Designing a minibinder against a Rhodocyclus pyridoxamine 5'-phosphate oxidase family protein

The surface this binder covers is a strand of the target, the loop that follows it, and a neighbouring helix. The target is a pyridoxamine 5'-phosphate oxidase family protein from Rhodocyclus (possibly just one domain of it), and the binder is 65 residues long. Every structure and every verdict on binding here is computed, not measured.

Target sequence: MAKYTLAAEIRELLNRADSVKTLALLAEDGSPYVIFAPGLHVDDDGRLVYPEAFEHSQLNALLVRAVWFKRPLTVALLAADGRSFQIAATPYKAVISGPLFEHYYRQKQQADAAFSLSTVWLIDALSVSETSDPVRGPASETGRMPLLHLDRIARPASN

Starting binder: SEWIPVIEWDGKDKRAFEKAVRMMKGVLAQLPDKVESFESDDKVIFISDNFIVIIEDGKLMRRDR

The predicted pose of the binder on its target:
Amino acid sequence: MAKYTLAAEIRELLNRADSVKTLALLAEDGSPYVIFAPGLHVDDDGRLVYPEAFEHSQLNALLVRAVWFKRPLTVALLAADGRSFQIAATPYKAVISGPLFEHYYRQKQQADAAFSLSTVWLIDALSVSETSDPVRGPASETGRMPLLHLDRIARPASN
Amino acid sequence: SEWIPVIEWDGKDKRAFEKAVRMMKGVLAQLPDKVESFESDDKVIFISDNFIVIIEDGKLMRRDR
Repeated sequence: MAKYTLAAEIRELLNRADSVKTLALLAEDGSPYVIFAPGLHVDDDGRLVYPEAFEHSQLNALLVRAVWFKRPLTVALLAADGRSFQIAATPYKAVISGPLFEHYYRQKQQADAAFSLSTVWLIDALSVSETSDPVRGPASETGRMPLLHLDRIARPASN
Repeated sequence: SEWIPVIEWDGKDKRAFEKAVRMMKGVLAQLPDKVESFESDDKVIFISDNFIVIIEDGKLMRRDR
């Protein structure tokens, strides 16, 4: 399969504290499972990384299954400027001790004395699409003027 | 088919080995597969009609059958 690399802008947005990030997977019963994932980030090697605090969390169990069955997950990213993106991805490895685990263990320990860390999840991005207001071009089949949506974005300045 | 690494840890870390086994057993309990297991202090093998899992030497590895 072709390897995908996240664009630098998307990596920067994923790493900003003011971006909102979620992980979406199918739960065991087939229902959508969606959580906010503020710890999700891109490391210096360009990998998506999610440090999971709890061994017995539902997310941890679903991620093990996703690696096992090669199941996809979706990241939704909302930037502070109102742009939003959907990142198709797949988790590919759990790291539960060793140097990479220790790196995140020390980082969390410094931030919160009552922290927990169970598993460092490594995730491959597969594709990105922008989901905010209509974009002109090959991805938009309607060609509609986006100005029809300005009443939904009423603030004149945003960061 | 190929062997796929699923879980990785420091190979001398026995507590991580035990955690890997617990995580895998949690997945297996939710599958319809009939699974044979072969367990020792430093190696576990799970075998079904559809897959083989080997847990040893700092890796949980899986292969489709």

At the start, the binder's first strand pairs with target A94 and I96 through backbone hydrogen bonds. Its first helix reaches target E55, V64, R65 and I96, and its later strands meet target W68. Swaps are always in the binder, and each mutant is built on the running best and compared with it.

1. Should R62F be adopted, the target is predicted to be held about equally tightly. The arginine, in the binder's fifth strand, lies against target W68 and hydrogen bonds to its backbone, but sits near the like charge of target K70. Phenylalanine gives up the bond and the charge, and touches target W68 and F69. These changes may cancel, along with several contact shifts elsewhere. The starting design stays the running best.

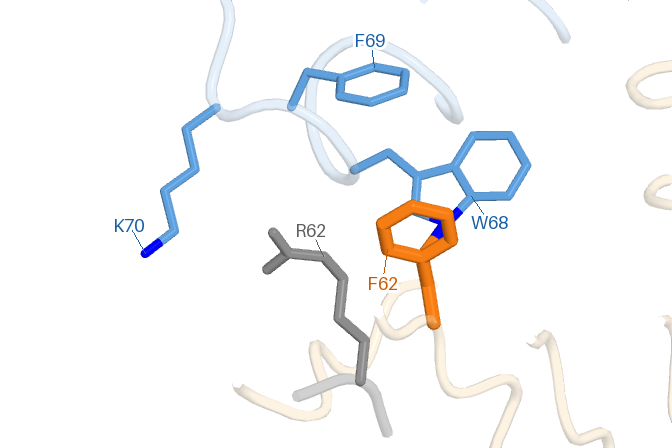
R62F beside target W68, F69 and K70, with the old side chain in gray, the new one in orange and target residues in blue. Here and below, any dashes link polar atoms that lie close in one sampled model; the text follows the consensus of the predictions, so the two can differ.

2. With V53F, predicted binding deteriorates sharply versus the running best. Both valine and phenylalanine contact target W68 from the binder's fourth strand, so the contacts don't explain the drop. The ring may simply be too bulky here.

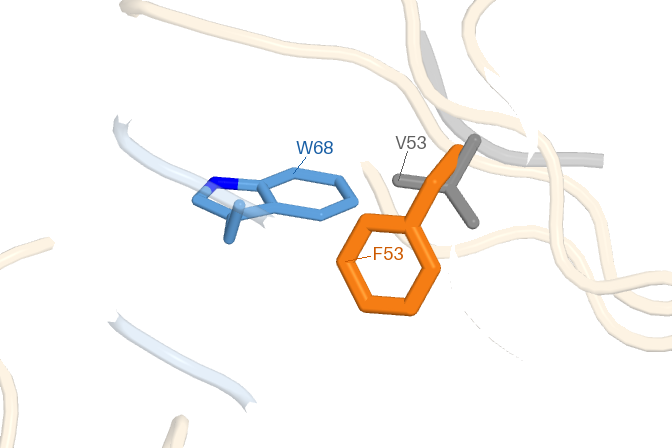
V53F next to target W68.

3. E8A is a large predicted loss for binding. The first-strand glutamate forms a salt bridge with target K93. Alanine still touches that lysine and keeps the backbone hydrogen bonds to target A94 and I96, but cannot pair with a charge. The missing salt bridge is the likely cause, although binder V27 also loses contact with target R65.

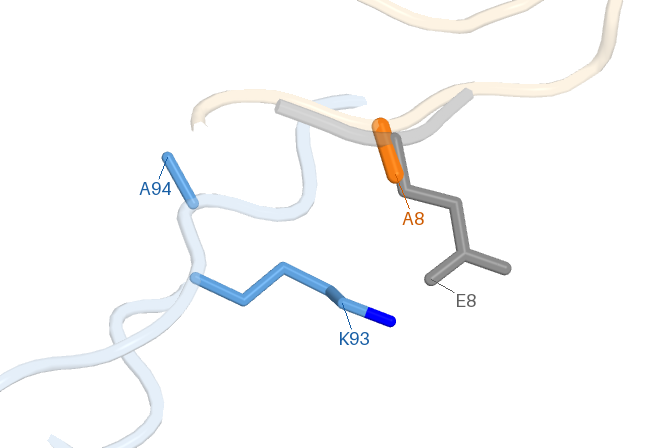
E8A with target K93 and A94.

4. Bearing the A16M swap, the binder is expected to bind much less strongly. The alanine, in the first helix, rests against target I96. With methionine there is no reliable model of the complex, so I can't describe new contacts. One plausible reading is that a long side chain doesn't fit.

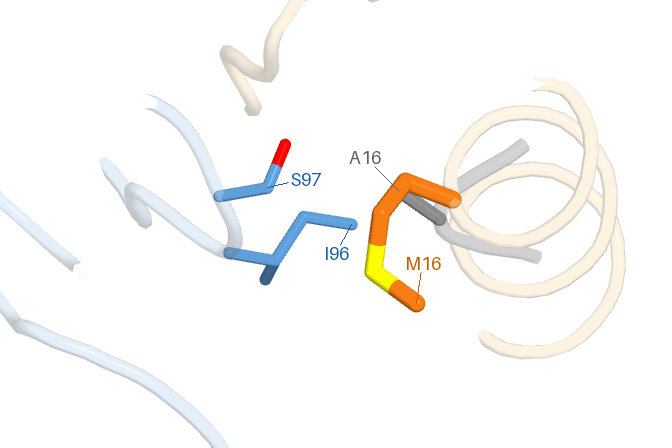
A16M near target I96 and S97.

5. Should A16R be adopted, the target is predicted to be held far more weakly. The alanine's contact with target I96 again gives way to an uncertain placement of the binder. Since a greasy long side chain and a charged one fare alike, size looks like the shared problem.

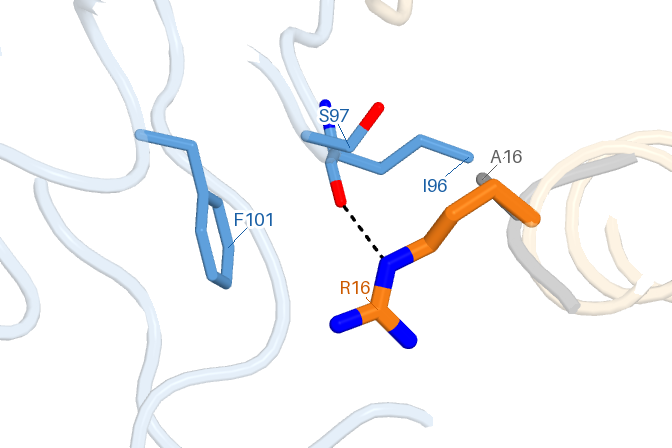
A16R near target I96, S97 and F101.

6. With D10L and M23S together, modelled binding falls steeply. Loop residue 10 keeps its backbone hydrogen bond to target S97, though neighbouring binder W9 loses contact with that serine. The methionine, in the first helix, lightly brushes target N60, V64, I96, T119 and W121, whereas serine only grazes V64. That may leave a hollow, but the loss can't be assigned to either swap alone.

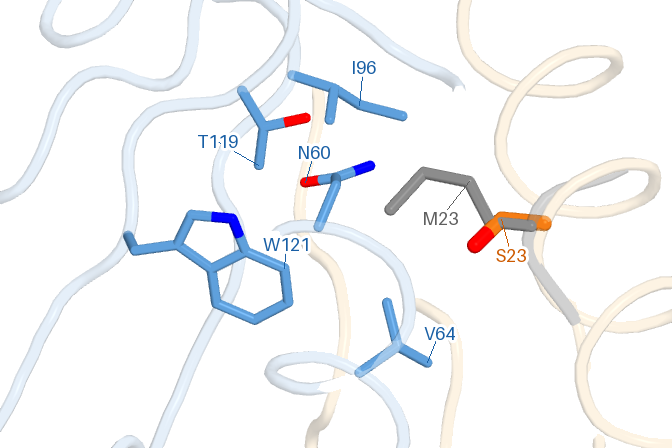
M23S among target N60, V64, I96, T119 and W121.

7. E8R is a heavy loss for predicted binding. The salt bridge to target K93 disappears, as do this position's backbone hydrogen bonds to target A94 and I96, leaving only slight contact with A94. Arginine presumably repels the lysine and disturbs the strand pairing. Together with E8A, this argues for an acid at position 8.

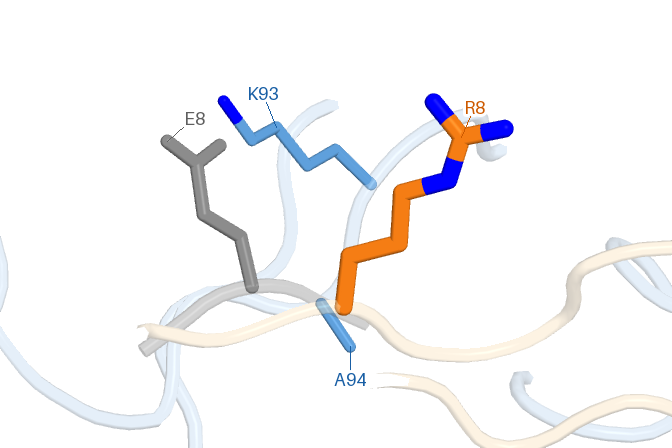
E8R with target K93 and A94.

8. Bearing V27Y, the binder is predicted to bind much less strongly. The valine sits in the first helix against target V64 and R65, and tyrosine keeps both and adds target W68. Elsewhere, binder K19 stops leaning on target E55 and binder L31 leaves target F69, while binder E2 gains a salt bridge to target K70 and M23 meets target E55. I suspect the big ring shifts the helix, costing more than the added contacts return.

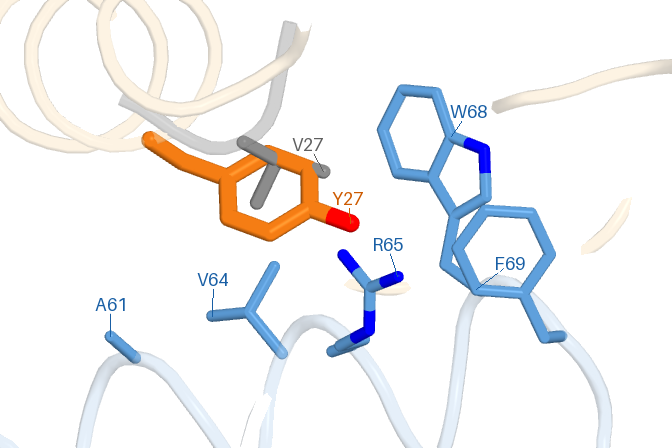
V27Y against target A61, V64, R65, W68 and F69.

9. Should M23F be adopted, the computed hold on the target is far weaker. Methionine's light, widely spread contacts become firmer ones with just target E55 and V64. Binder L31 gains target W68, but binder V27 loses target R65. A rigid ring probably suits this space less well than a flexible chain.

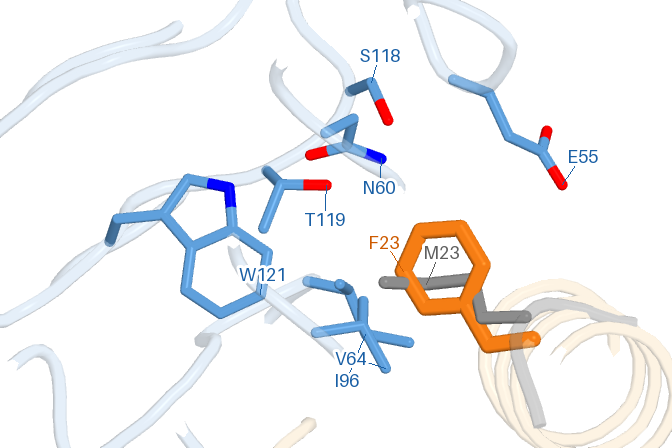
M23F among target E55, N60, V64, I96, S118, T119 and W121.

10. With R62K, predicted binding improves over the running best. Lysine keeps both the contact with target W68 and the hydrogen bond to its backbone, and the close approach to target K70's positive charge is gone. It seems to ease the repulsion while keeping the bond that phenylalanine sacrificed. R62K is carried forward.

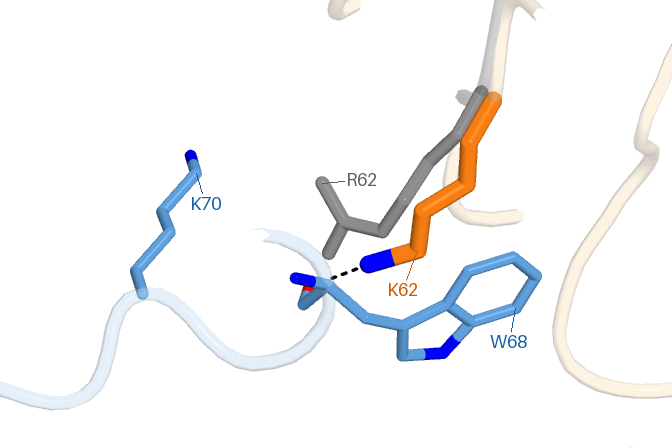
R62K beside target W68 and K70.

11. K62E is a large predicted loss for binding. Glutamate still touches target W68, but hydrogen bonds to its side chain instead of its backbone. Across the interface, binder E8 loses its packing against target K93 and both backbone bonds to the target strand, despite a few gains nearby. Phenylalanine was tolerated without lysine's bond, so the likelier trouble is that the acid favors a shifted pose with poorer strand pairing.

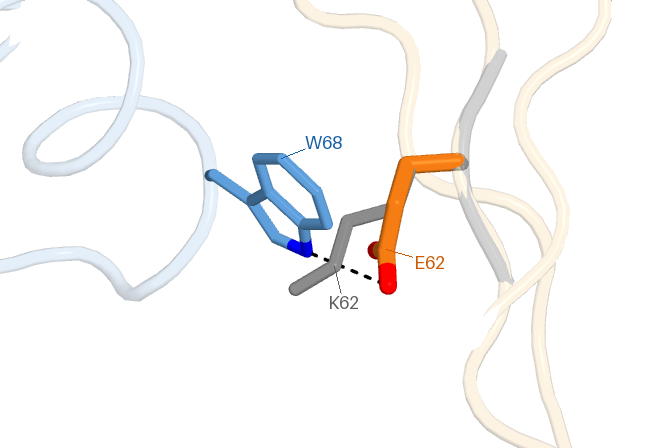
K62E at target W68, with the old binder laid onto the new pose.

12. Bearing E2F and F51V, the binder is expected to bind with roughly unchanged strength. The glutamate near the binder's N-terminus only grazes target K70, and phenylalanine there finds no consistent partner. In the fourth strand, valine touches target W68 just as the original ring does, and binder L28 now joins in. Neither original side chain looks essential, though opposing effects could be hidden. The pair is not kept.

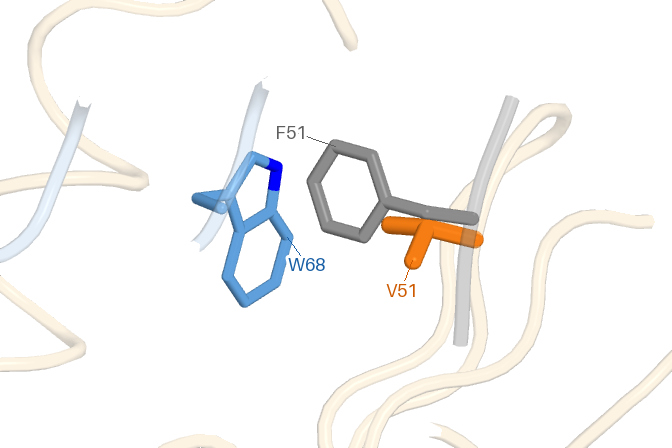
F51V next to target W68.

13. Should M23E be adopted, the target is predicted to be held much more weakly. Glutamate retains faint contact with target E55, N60 and V64 but no longer reaches target I96, T119 or W121. It probably puts a charge in a partly greasy space, near another acid. Neither this swap nor the other replacements tried preserve methionine's reach.

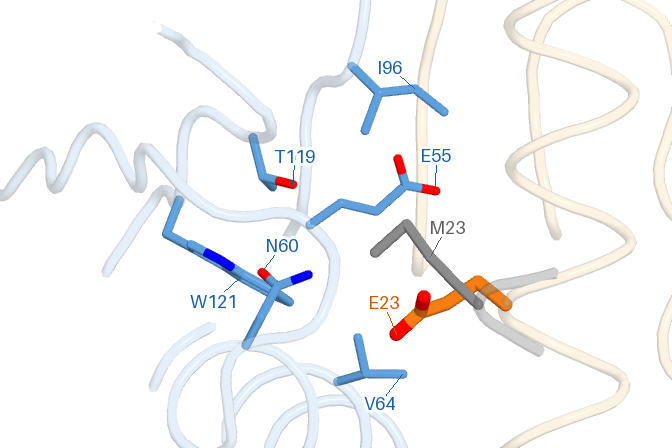
M23E among target E55, N60, V64, I96, T119 and W121.

14. With P5E, modelled binding improves. In the running best, this first-strand proline only skims target V67 and Y92. Glutamate lies along target K93 and forms a salt bridge, giving that lysine a second acidic partner alongside binder E8. The charge pairing is the likely benefit, and removing a proline may also suit the strand. P5E is carried forward.

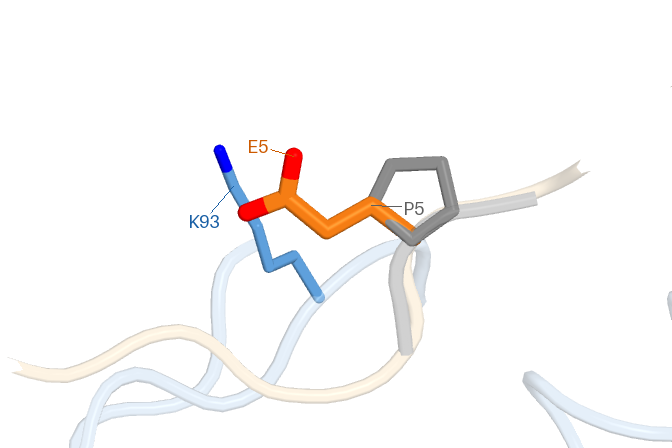
P5E beside target K93.

15. K19E is a predicted loss for binding. From the first helix, lysine contacts target E55 and I96 and hydrogen bonds to both the backbone and side chain of target S118. Glutamate keeps the two contacts, but loses the bonds and brings a negative charge close to target E55. Both changes plausibly contribute.

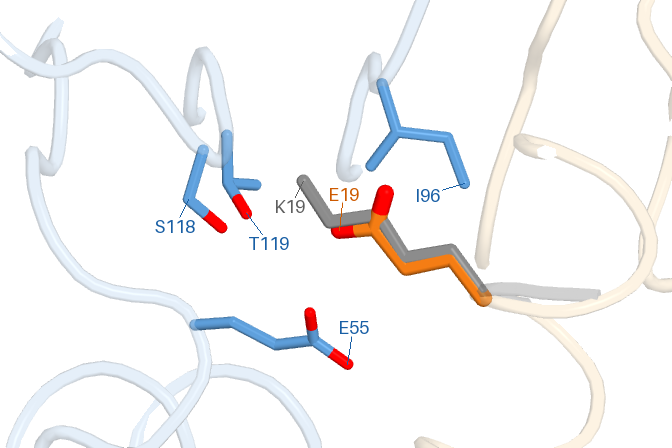
K19E with target E55, I96, S118 and T119.

16. Bearing W9Y and M24G, the binder is predicted to bind more strongly. In the loop, tyrosine keeps tryptophan's contact with target I96 but drops target S97. In the helix, glycine gives up most of methionine's contact with target W68. Binder V6, E8 and M23 gain contacts with target W68, V95 and W121 respectively, while binder I7, D13 and F51 each lose one. Less bulk may let the binder settle differently, but neither swap can be credited alone. Both are carried forward.

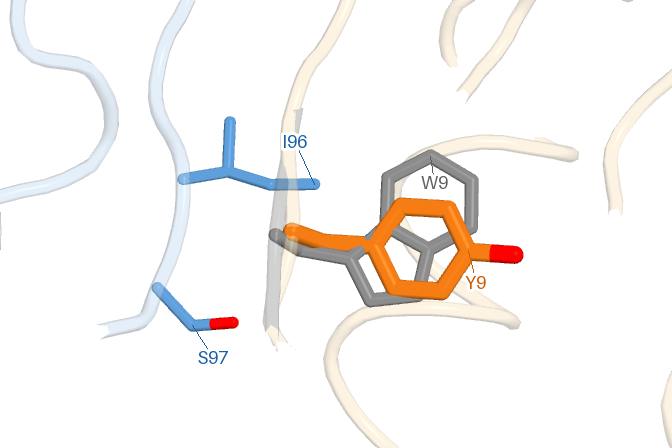
W9Y beside target I96 and S97.

17. Should L31I be adopted, the expected hold on the target is about the same. The loop leucine rests on target F69, which isoleucine only brushes, and binder I4 also loses contact with target W68. These contacts appear to tolerate some loosening. Leucine stays.

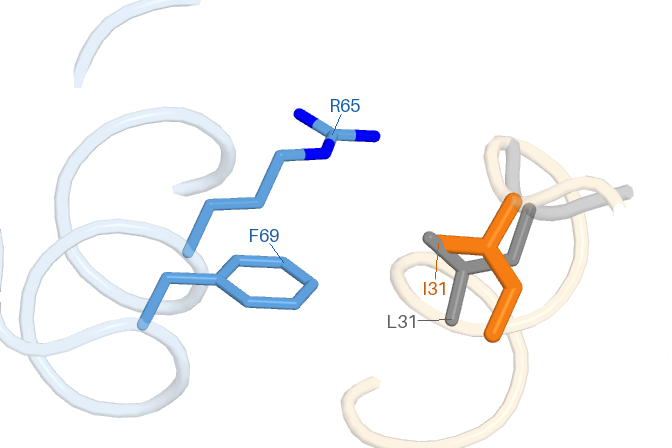
L31I near target R65 and F69.

18. With V6D, predicted binding deteriorates versus the running best. Aspartate keeps valine's contacts with target V67 and W68 and its backbone bond to target A94, and even adds a hydrogen bond to W68. However, first-strand neighbours I4, E5 and E8 lose packing against target W68, K93 and V95 respectively. Burying a charge among hydrophobic side chains probably costs more than the new bond repays.

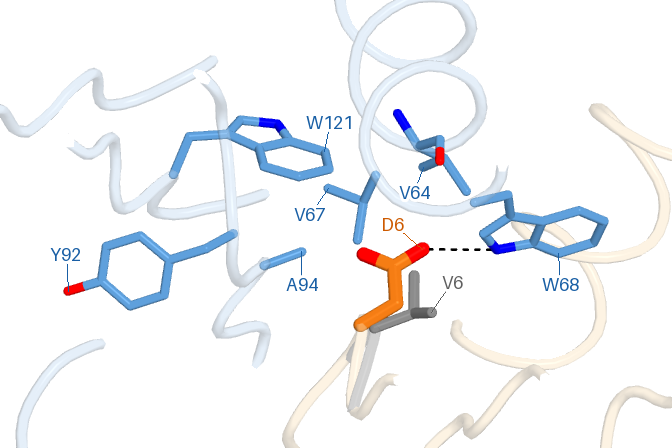
V6D among target V64, V67, W68, Y92, A94 and W121.

The best design overall is mutant 16, which carries P5E, W9Y, M24G and R62K. It is predicted to bind far better than the start, and its interface is modelled with confidence.

Final binder: SEWIEVIEYDGKDKRAFEKAVRMGKGVLAQLPDKVESFESDDKVIFISDNFIVIIEDGKLMKRDR

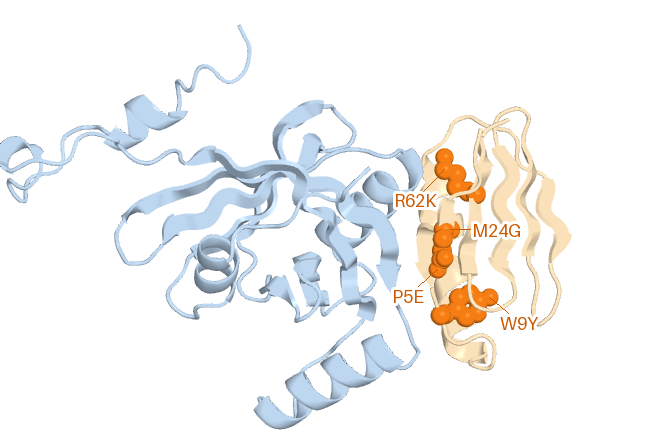
The final complex, with the target in pale blue, the binder in pale orange and the side chains that differ from the start as orange spheres.

So what does this target want? Along its strand, the predictions favor backbone pairing from binder positions 6 and 8 to target A94 and I96, glutamates at 5 and 8 for target K93, and a hydrophobic valine at 6. In the binder's helix, they favor a small alanine at 16 against target I96, lysine at 19 for target E55 and S118, flexible methionine at 23, and compact valine at 27. Around target W68, they favor valine at 53 and lysine at 62. Tyrosine at 9 and glycine at 24 are supported only as a pair, while positions 2, 31 and 51 look more forgiving.

The predictions argue against long side chains at 16, aromatic rings at 23, 27 or 53, acids at 6, 19, 23 or 62, and removing or reversing the charge at 8. An extra contact or hydrogen bond is not enough by itself, since several mutants gain one while losing interactions elsewhere and are predicted to bind less well.